# Tuning a minibinder against a DUF2795 protein

The target is a DUF2795 domain-containing protein from Euryarchaeota.

Target sequence: MTVSSMRGMKESATGGMSKVAGSLQELDPRIIEQITSKINFPASKDNLISQAKESGAPQGLLDTLNQFEDKQYNSQEDIKSEFQKVQQK

Starting binder: SNPIELEAKRLRDDIDLLKMFRTVLRFMQRKLVAASSSTLEKAMINAAFNRKIAKTDRRIRRAKRELAALQ

All structures and binding changes here are computed predictions, not lab measurements.

## 1. Met20Ile

Q: Is the Met20Ile mutant predicted to bind more strongly than the starting binder, our reference?

A: No, it appears comparable, and only a better mutant replaces the reference. Met20, on the binder's first helix, rests against target Lys80 and Phe83. The shorter isoleucine keeps only Phe83, suggesting that this position can spare its Lys80 contact.

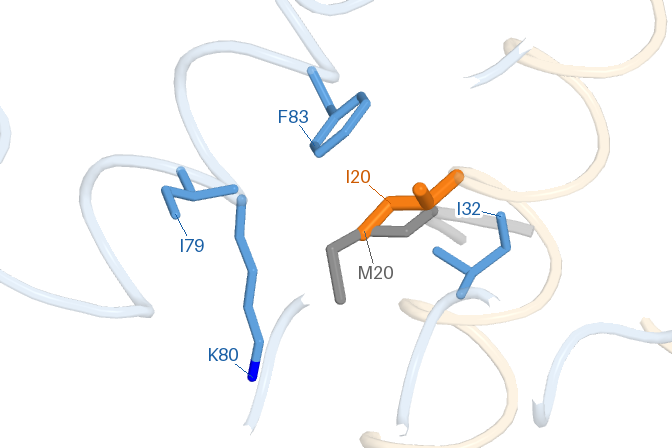
Met20Ile, with the old side chain gray, the new one orange, and target Ile32, Ile79, Lys80 and Phe83 blue. Each close-up shows one of several predicted models, with close polar atoms joined by dashes; the text counts only contacts that most of the models share.

## 2. Lys52Ile

Q: Is Lys52Ile expected to strengthen, weaken or preserve binding?

A: It weakens it greatly, by this estimate. Lys52, on the binder's second helix, lies against target Leu24. With isoleucine, no reliable bound arrangement emerges. A stiff, beta-branched side chain may fit poorly where lysine can bend.

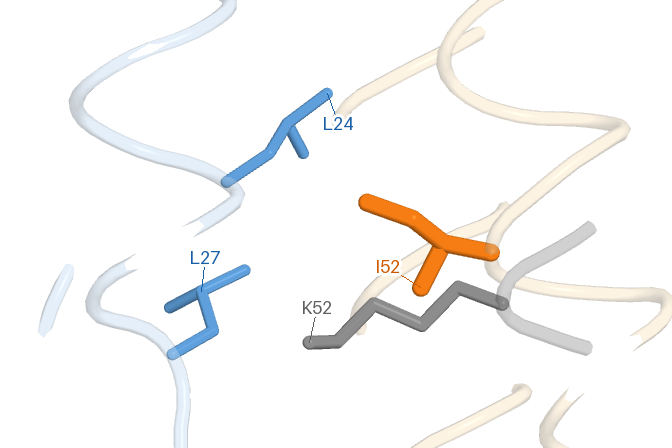
Lys52Ile beside target Leu24 and Leu27.

## 3. Lys52Gln

Q: Would swapping the reference for the Lys52Gln mutant improve predicted binding?

A: No, it's a lateral change. Glutamine meets target Leu24 as lysine does. The positive charge therefore seems dispensable, and a flexible chain with a polar tip may be enough.

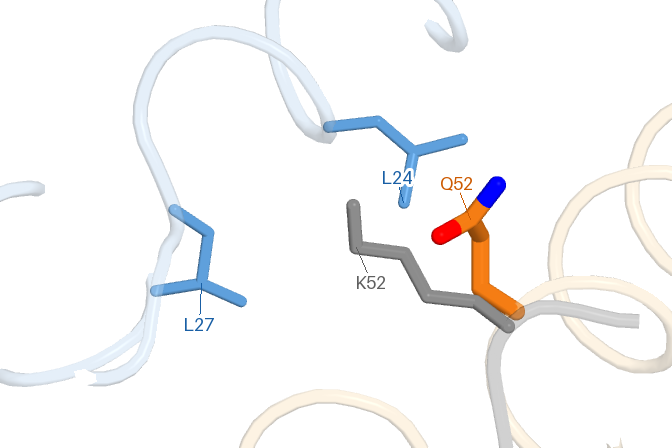
Lys52Gln beside target Leu24 and Leu27.

## 4. Arg59Lys

Q: Is modelled binding worse or better with Arg59Lys?

A: Neither; it is about the same. Arg59, on the binder's second helix, only grazes target Pro29. Lysine keeps the charge and makes no lasting contact, so there is probably little to lose.

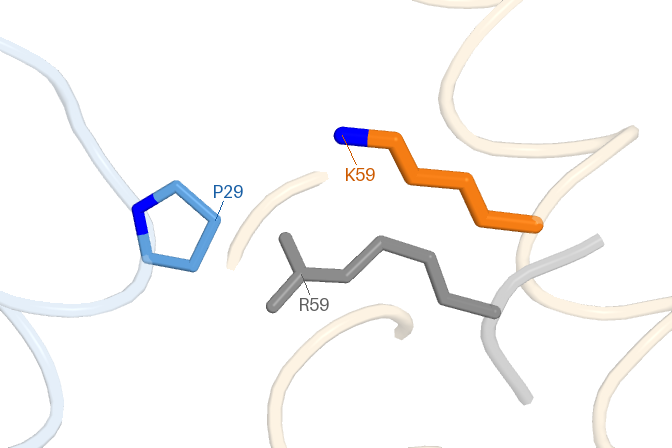
Arg59Lys near target Pro29.

## 5. Met20Trp

Q: Before Met20Trp goes on the order sheet, is it predicted to hurt binding?

A: Yes, predicted binding suffers badly. Methionine sits against target Lys80 and Phe83, whereas the tryptophan mutant cannot be placed on the target with confidence. Since isoleucine is tolerated, the bulk of the double ring is the likely problem.

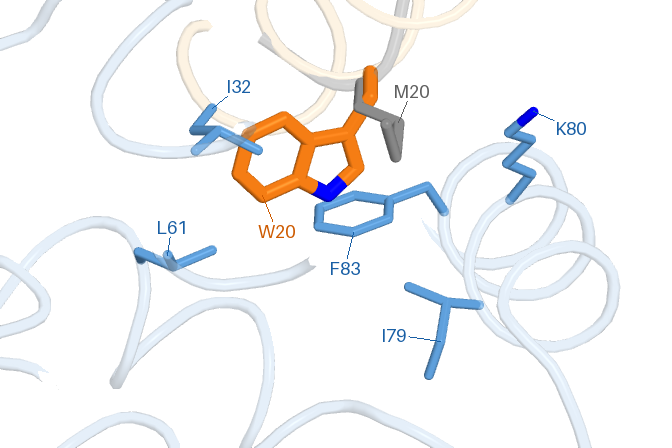
Met20Trp overlaid on the reference pose, with target Ile32, Leu61, Ile79, Lys80 and Phe83.

## 6. Arg30Pro

Q: Does Arg30Pro make this a weaker binder in the predictions?

A: Not weaker, just equivalent. Arg30, on the binder's first helix, brushes target Val86 and Lys89. Proline makes no consistent contact, and binder Phe27 loses touch with target Asp63. Proline usually disrupts helices, so this tolerance is a poor basis for a general rule.

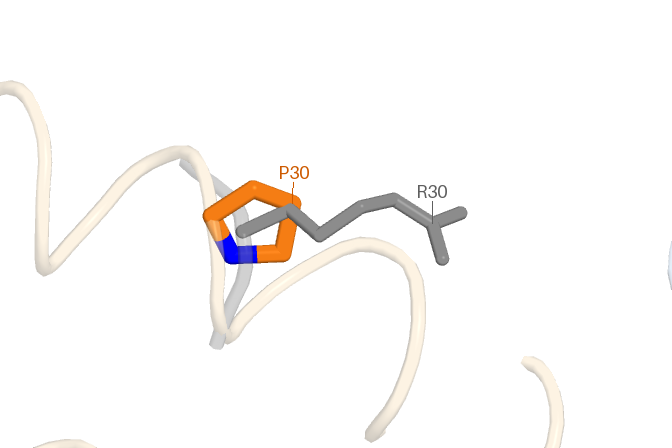
Arg30Pro, with the old binder overlaid on the new pose and no target residue close enough to draw.

## 7. Phe21Tyr

Q: Is the Phe21Tyr mutant predicted to bind more strongly?

A: Yes, it appears to, and it becomes the reference. Both rings reach from the first helix to target Leu27, Asp28, Pro29 and Ile32. The differences lie nearby: binder Val24 and Leu25 now meet target Leu27, and binder Met28 reaches target Ser23, while binder Met20 releases target Lys80. Tyrosine's hydroxyl may suit the partly polar loop, letting the helix settle more closely around target Leu27.

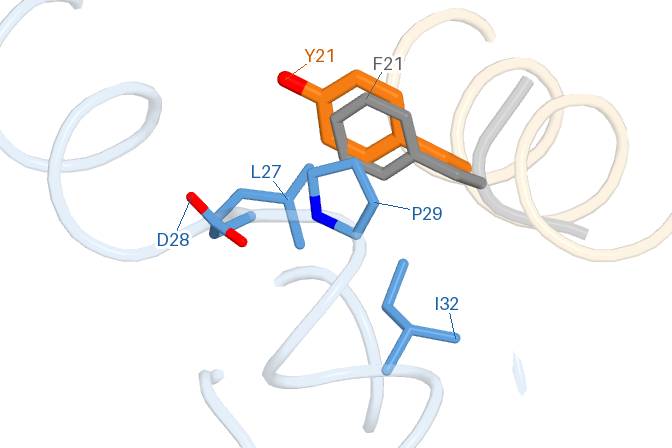
Phe21Tyr with target Leu27, Asp28, Pro29 and Ile32.

## 8. Met20Trp with Tyr21

Q: With Tyr21 in the binder, is Met20Trp expected to strengthen, weaken or preserve binding?

A: It weakens it sharply, by this estimate. Methionine now leans only on target Phe83, and tryptophan again leaves no trustworthy complex. Room for a large ring seems to be lacking in both backgrounds.

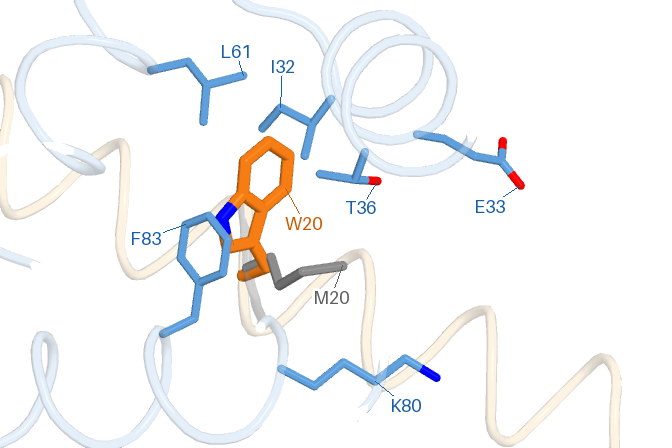
Met20Trp overlaid on the reference pose, with target Ile32, Glu33, Thr36, Leu61, Lys80 and Phe83.

## 9. Lys31Tyr

Q: Would replacing the reference with the Lys31Tyr mutant improve predicted binding?

A: No, it's a setback. Lys31, on the binder's first helix, forms a salt bridge with target Asp63. Tyrosine still touches that aspartate but cannot pair with its charge, which is the likeliest cost. Binder Thr23 and Phe27 also lose target Val86 and Asp63, respectively. New contacts, including a hydrogen bond from binder Tyr21 to the backbone of target Leu27, do not compensate.

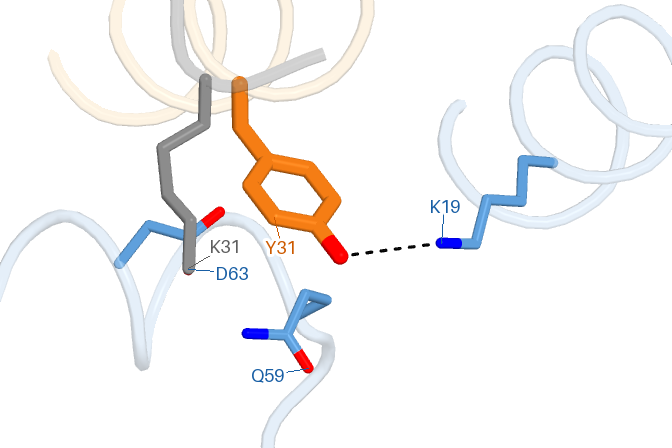
Lys31Tyr with target Lys19, Gln59 and Asp63.

## 10. Val24Tyr

Q: Is computed binding worse or better with Val24Tyr?

A: Worse. Val24, on the binder's first helix, nestles among target Leu27, Gly60, Leu61 and Thr64. Tyrosine trades Thr64 for Ile32, and binder Met28 loses target Ser23 and Leu27. Although binder Met20 and Tyr21 gain contacts, the ring probably crowds a spot better suited to a small hydrophobic residue.

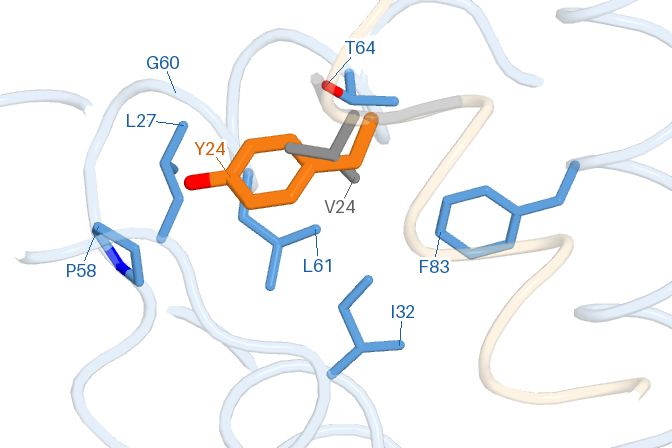
Val24Tyr amid target residues including Leu27, Ile32, Gly60, Leu61 and Thr64.

## 11. Arg22Gln

Q: Before we order Arg22Gln, is it expected to hurt binding?

A: No, it's essentially neutral. Both arginine and glutamine only skim target Gln87 from the first helix, so the charge appears to add little.

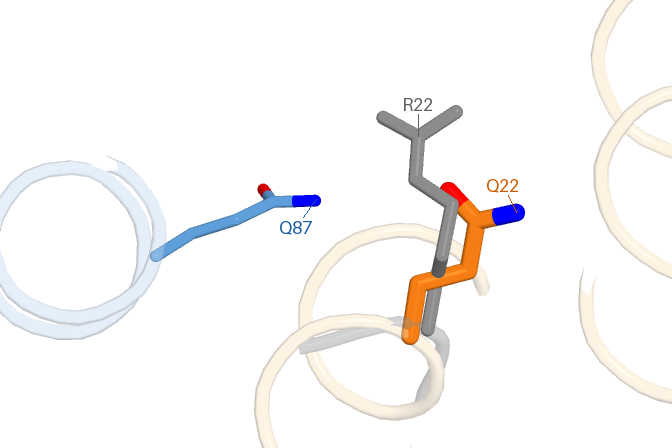
Arg22Gln near target Gln87.

## 12. Met28Trp

Q: Might Met28Trp make this a weaker binder, as modelled?

A: Yes, a far weaker one in the prediction. Met28, on the binder's first helix, touches target Ser23, Leu27 and Gly60. Tryptophan keeps these and adds Gln59. Other contacts form too, although binder Thr23 loses target Val86. The contacts do not explain so large a drop; perhaps a rigid ring fits awkwardly where methionine can flex.

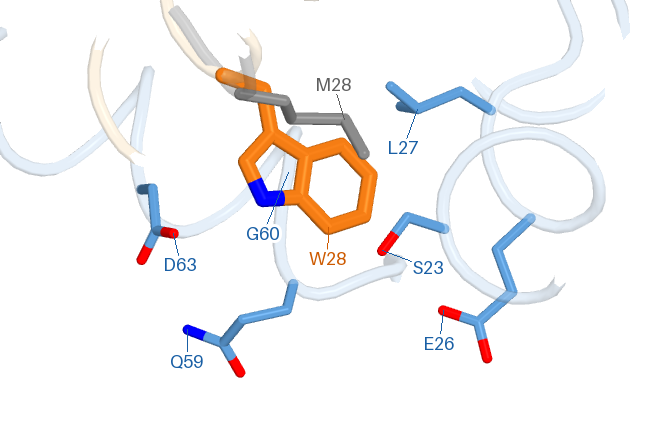
Met28Trp with target Ser23, Glu26, Leu27, Gln59, Gly60 and Asp63.

## 13. Leu40Ala

Q: Is the Leu40Ala mutant predicted to bind more strongly?

A: No, it appears comparable. Leu40, on the binder's second helix, has only a glancing contact with target Met9, and alanine has none that persists. This side chain seems peripheral to the interface.

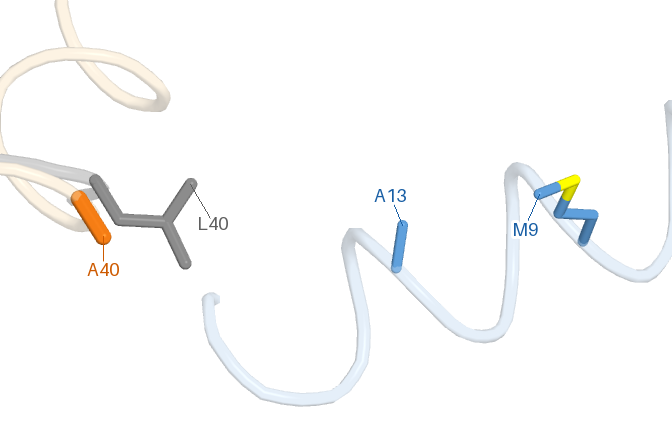
Leu40Ala near target Met9 and Ala13.

## 14. Leu32His

Q: Is Leu32His expected to strengthen, weaken or preserve binding?

A: It strengthens it, by this estimate, so His32 joins Tyr21 in the reference. Late in the first helix, leucine lies against target Lys19, while histidine lies against target Val20. That shift alone is a thin explanation, since leucine also touches Val20 in the starting complex. A polar ring may better suit this mix of charged and hydrophobic surface.

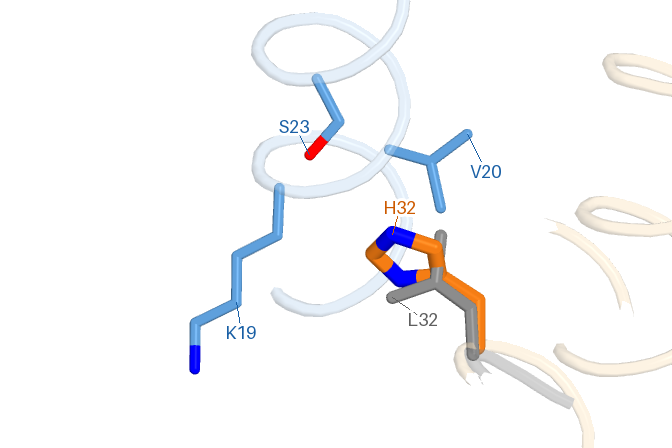
Leu32His with target Lys19, Val20 and Ser23.

## 15. Tyr21Phe

Q: Would swapping the reference for the Tyr21Phe mutant improve predicted binding?

A: No, it's a step back, and tyrosine stays. Phenylalanine still meets target Leu27, Asp28, Pro29 and Ile32. However, binder Thr23 loses target Val86, and binder Glu41 loses its hydrogen bond to the backbone of target Gly16. The hydroxyl is thus favored with or without binder His32, possibly through its effect on how the whole binder sits.

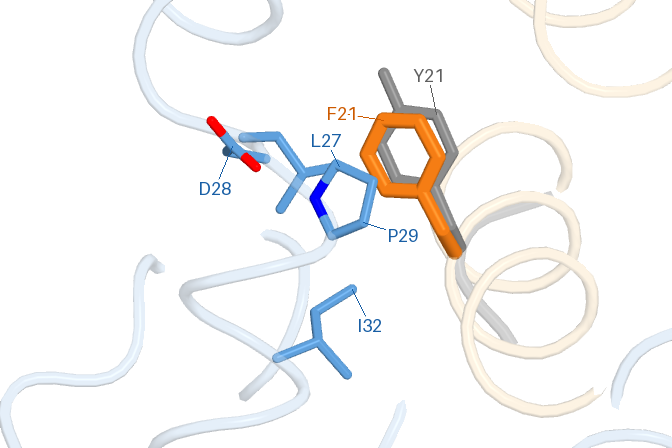
Tyr21Phe with target Leu27, Asp28, Pro29 and Ile32.

## 16. Leu25Ser

Q: Is modelled binding worse or better with Leu25Ser?

A: Much worse. Leu25, on the binder's first helix, presses against target Leu27, which the small, polar serine scarcely reaches. Binder Thr23 also loses target Val86, and a new hydrogen bond from binder His32 to target Ser23 brings no rescue. Hydrophobic cover for target Leu27 seems important.

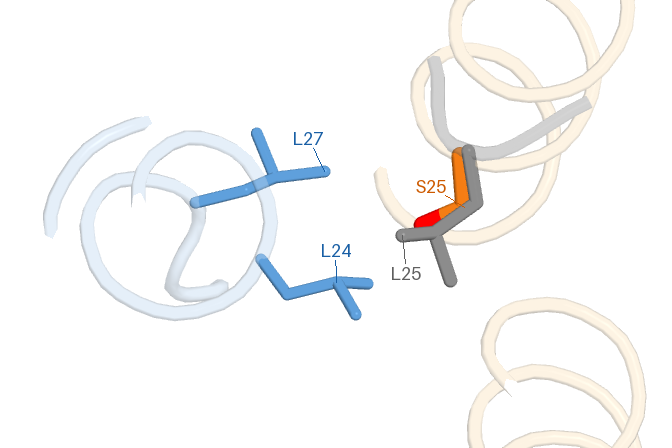
Leu25Ser beside target Leu24 and Leu27.

## 17. Phe27Val

Q: Before Phe27Val goes on the order sheet, is it predicted to hurt binding?

A: No, it is predicted to help, and this mutant becomes the reference. Valine keeps phenylalanine's contacts from the first helix to target Asp63, Thr64 and Gln67. Binder Arg22 now rests against target Gln87, binder Met28 reaches target Leu24, and binder His32 hydrogen-bonds to target Ser23. The smaller side chain may let the helix sit closer.

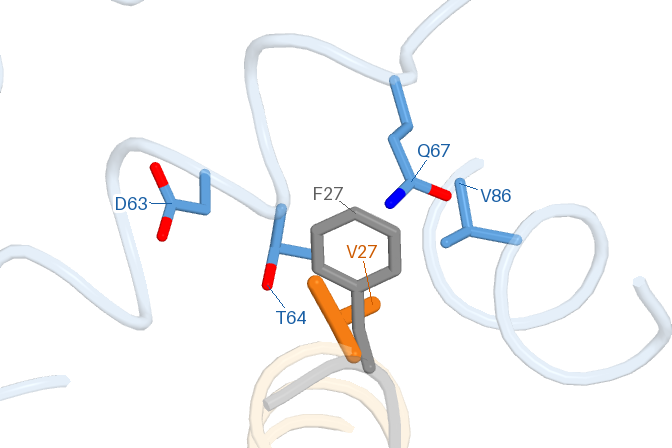
Phe27Val with target Asp63, Thr64, Gln67 and Val86.

## What this target wants

The best design carries Phe21Tyr, Phe27Val and Leu32His, and its predicted binding is far better than the starting binder's.

Final binder: SNPIELEAKRLRDDIDLLKMYRTVLRVMQRKHVAASSSTLEKAMINAAFNRKIAKTDRRIRRAKRELAALQ

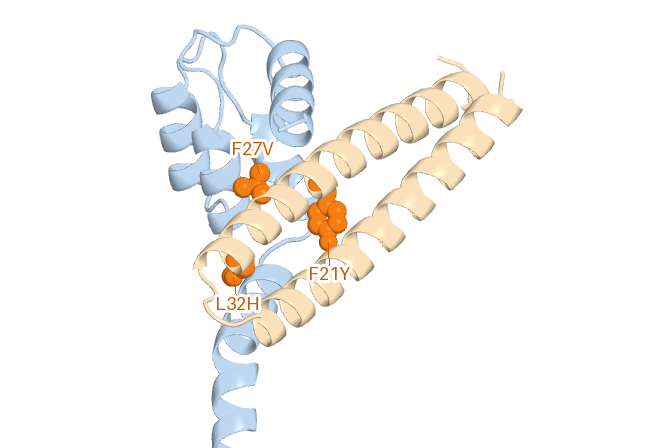
The final complex, with the target pale blue, the binder pale orange and the side chains that differ from the start as orange spheres.

The binder's first helix carries most of the modelled interface, with Tyr21, Val24, Leu25 and Met28 gathered around target Leu27. Here the predictions favor tyrosine over phenylalanine at 21, a compact hydrophobic residue at 24, a larger one at 25 and flexible methionine at 28. They also favor valine over phenylalanine at binder position 27 and histidine over leucine at 32. Position 20 accepts methionine or isoleucine against target Phe83.

Around this core, the predictions favor keeping binder Lys31 paired with target Asp63, and lysine or glutamine at binder position 52 against target Leu24. Binder Asp16 forms a salt bridge with target Lys80, and binder Thr23 hydrogen-bonds to target Gln87, though neither position is tested here. The mutations tried at binder positions 22, 30, 40 and 59 make little difference.

The changes to avoid in the binder, by these predictions, are large rings at 20, 24 or 28, serine at 25, tyrosine at 31 and isoleucine at 52. Against this target, a side chain's fit appears to matter more than how much it touches.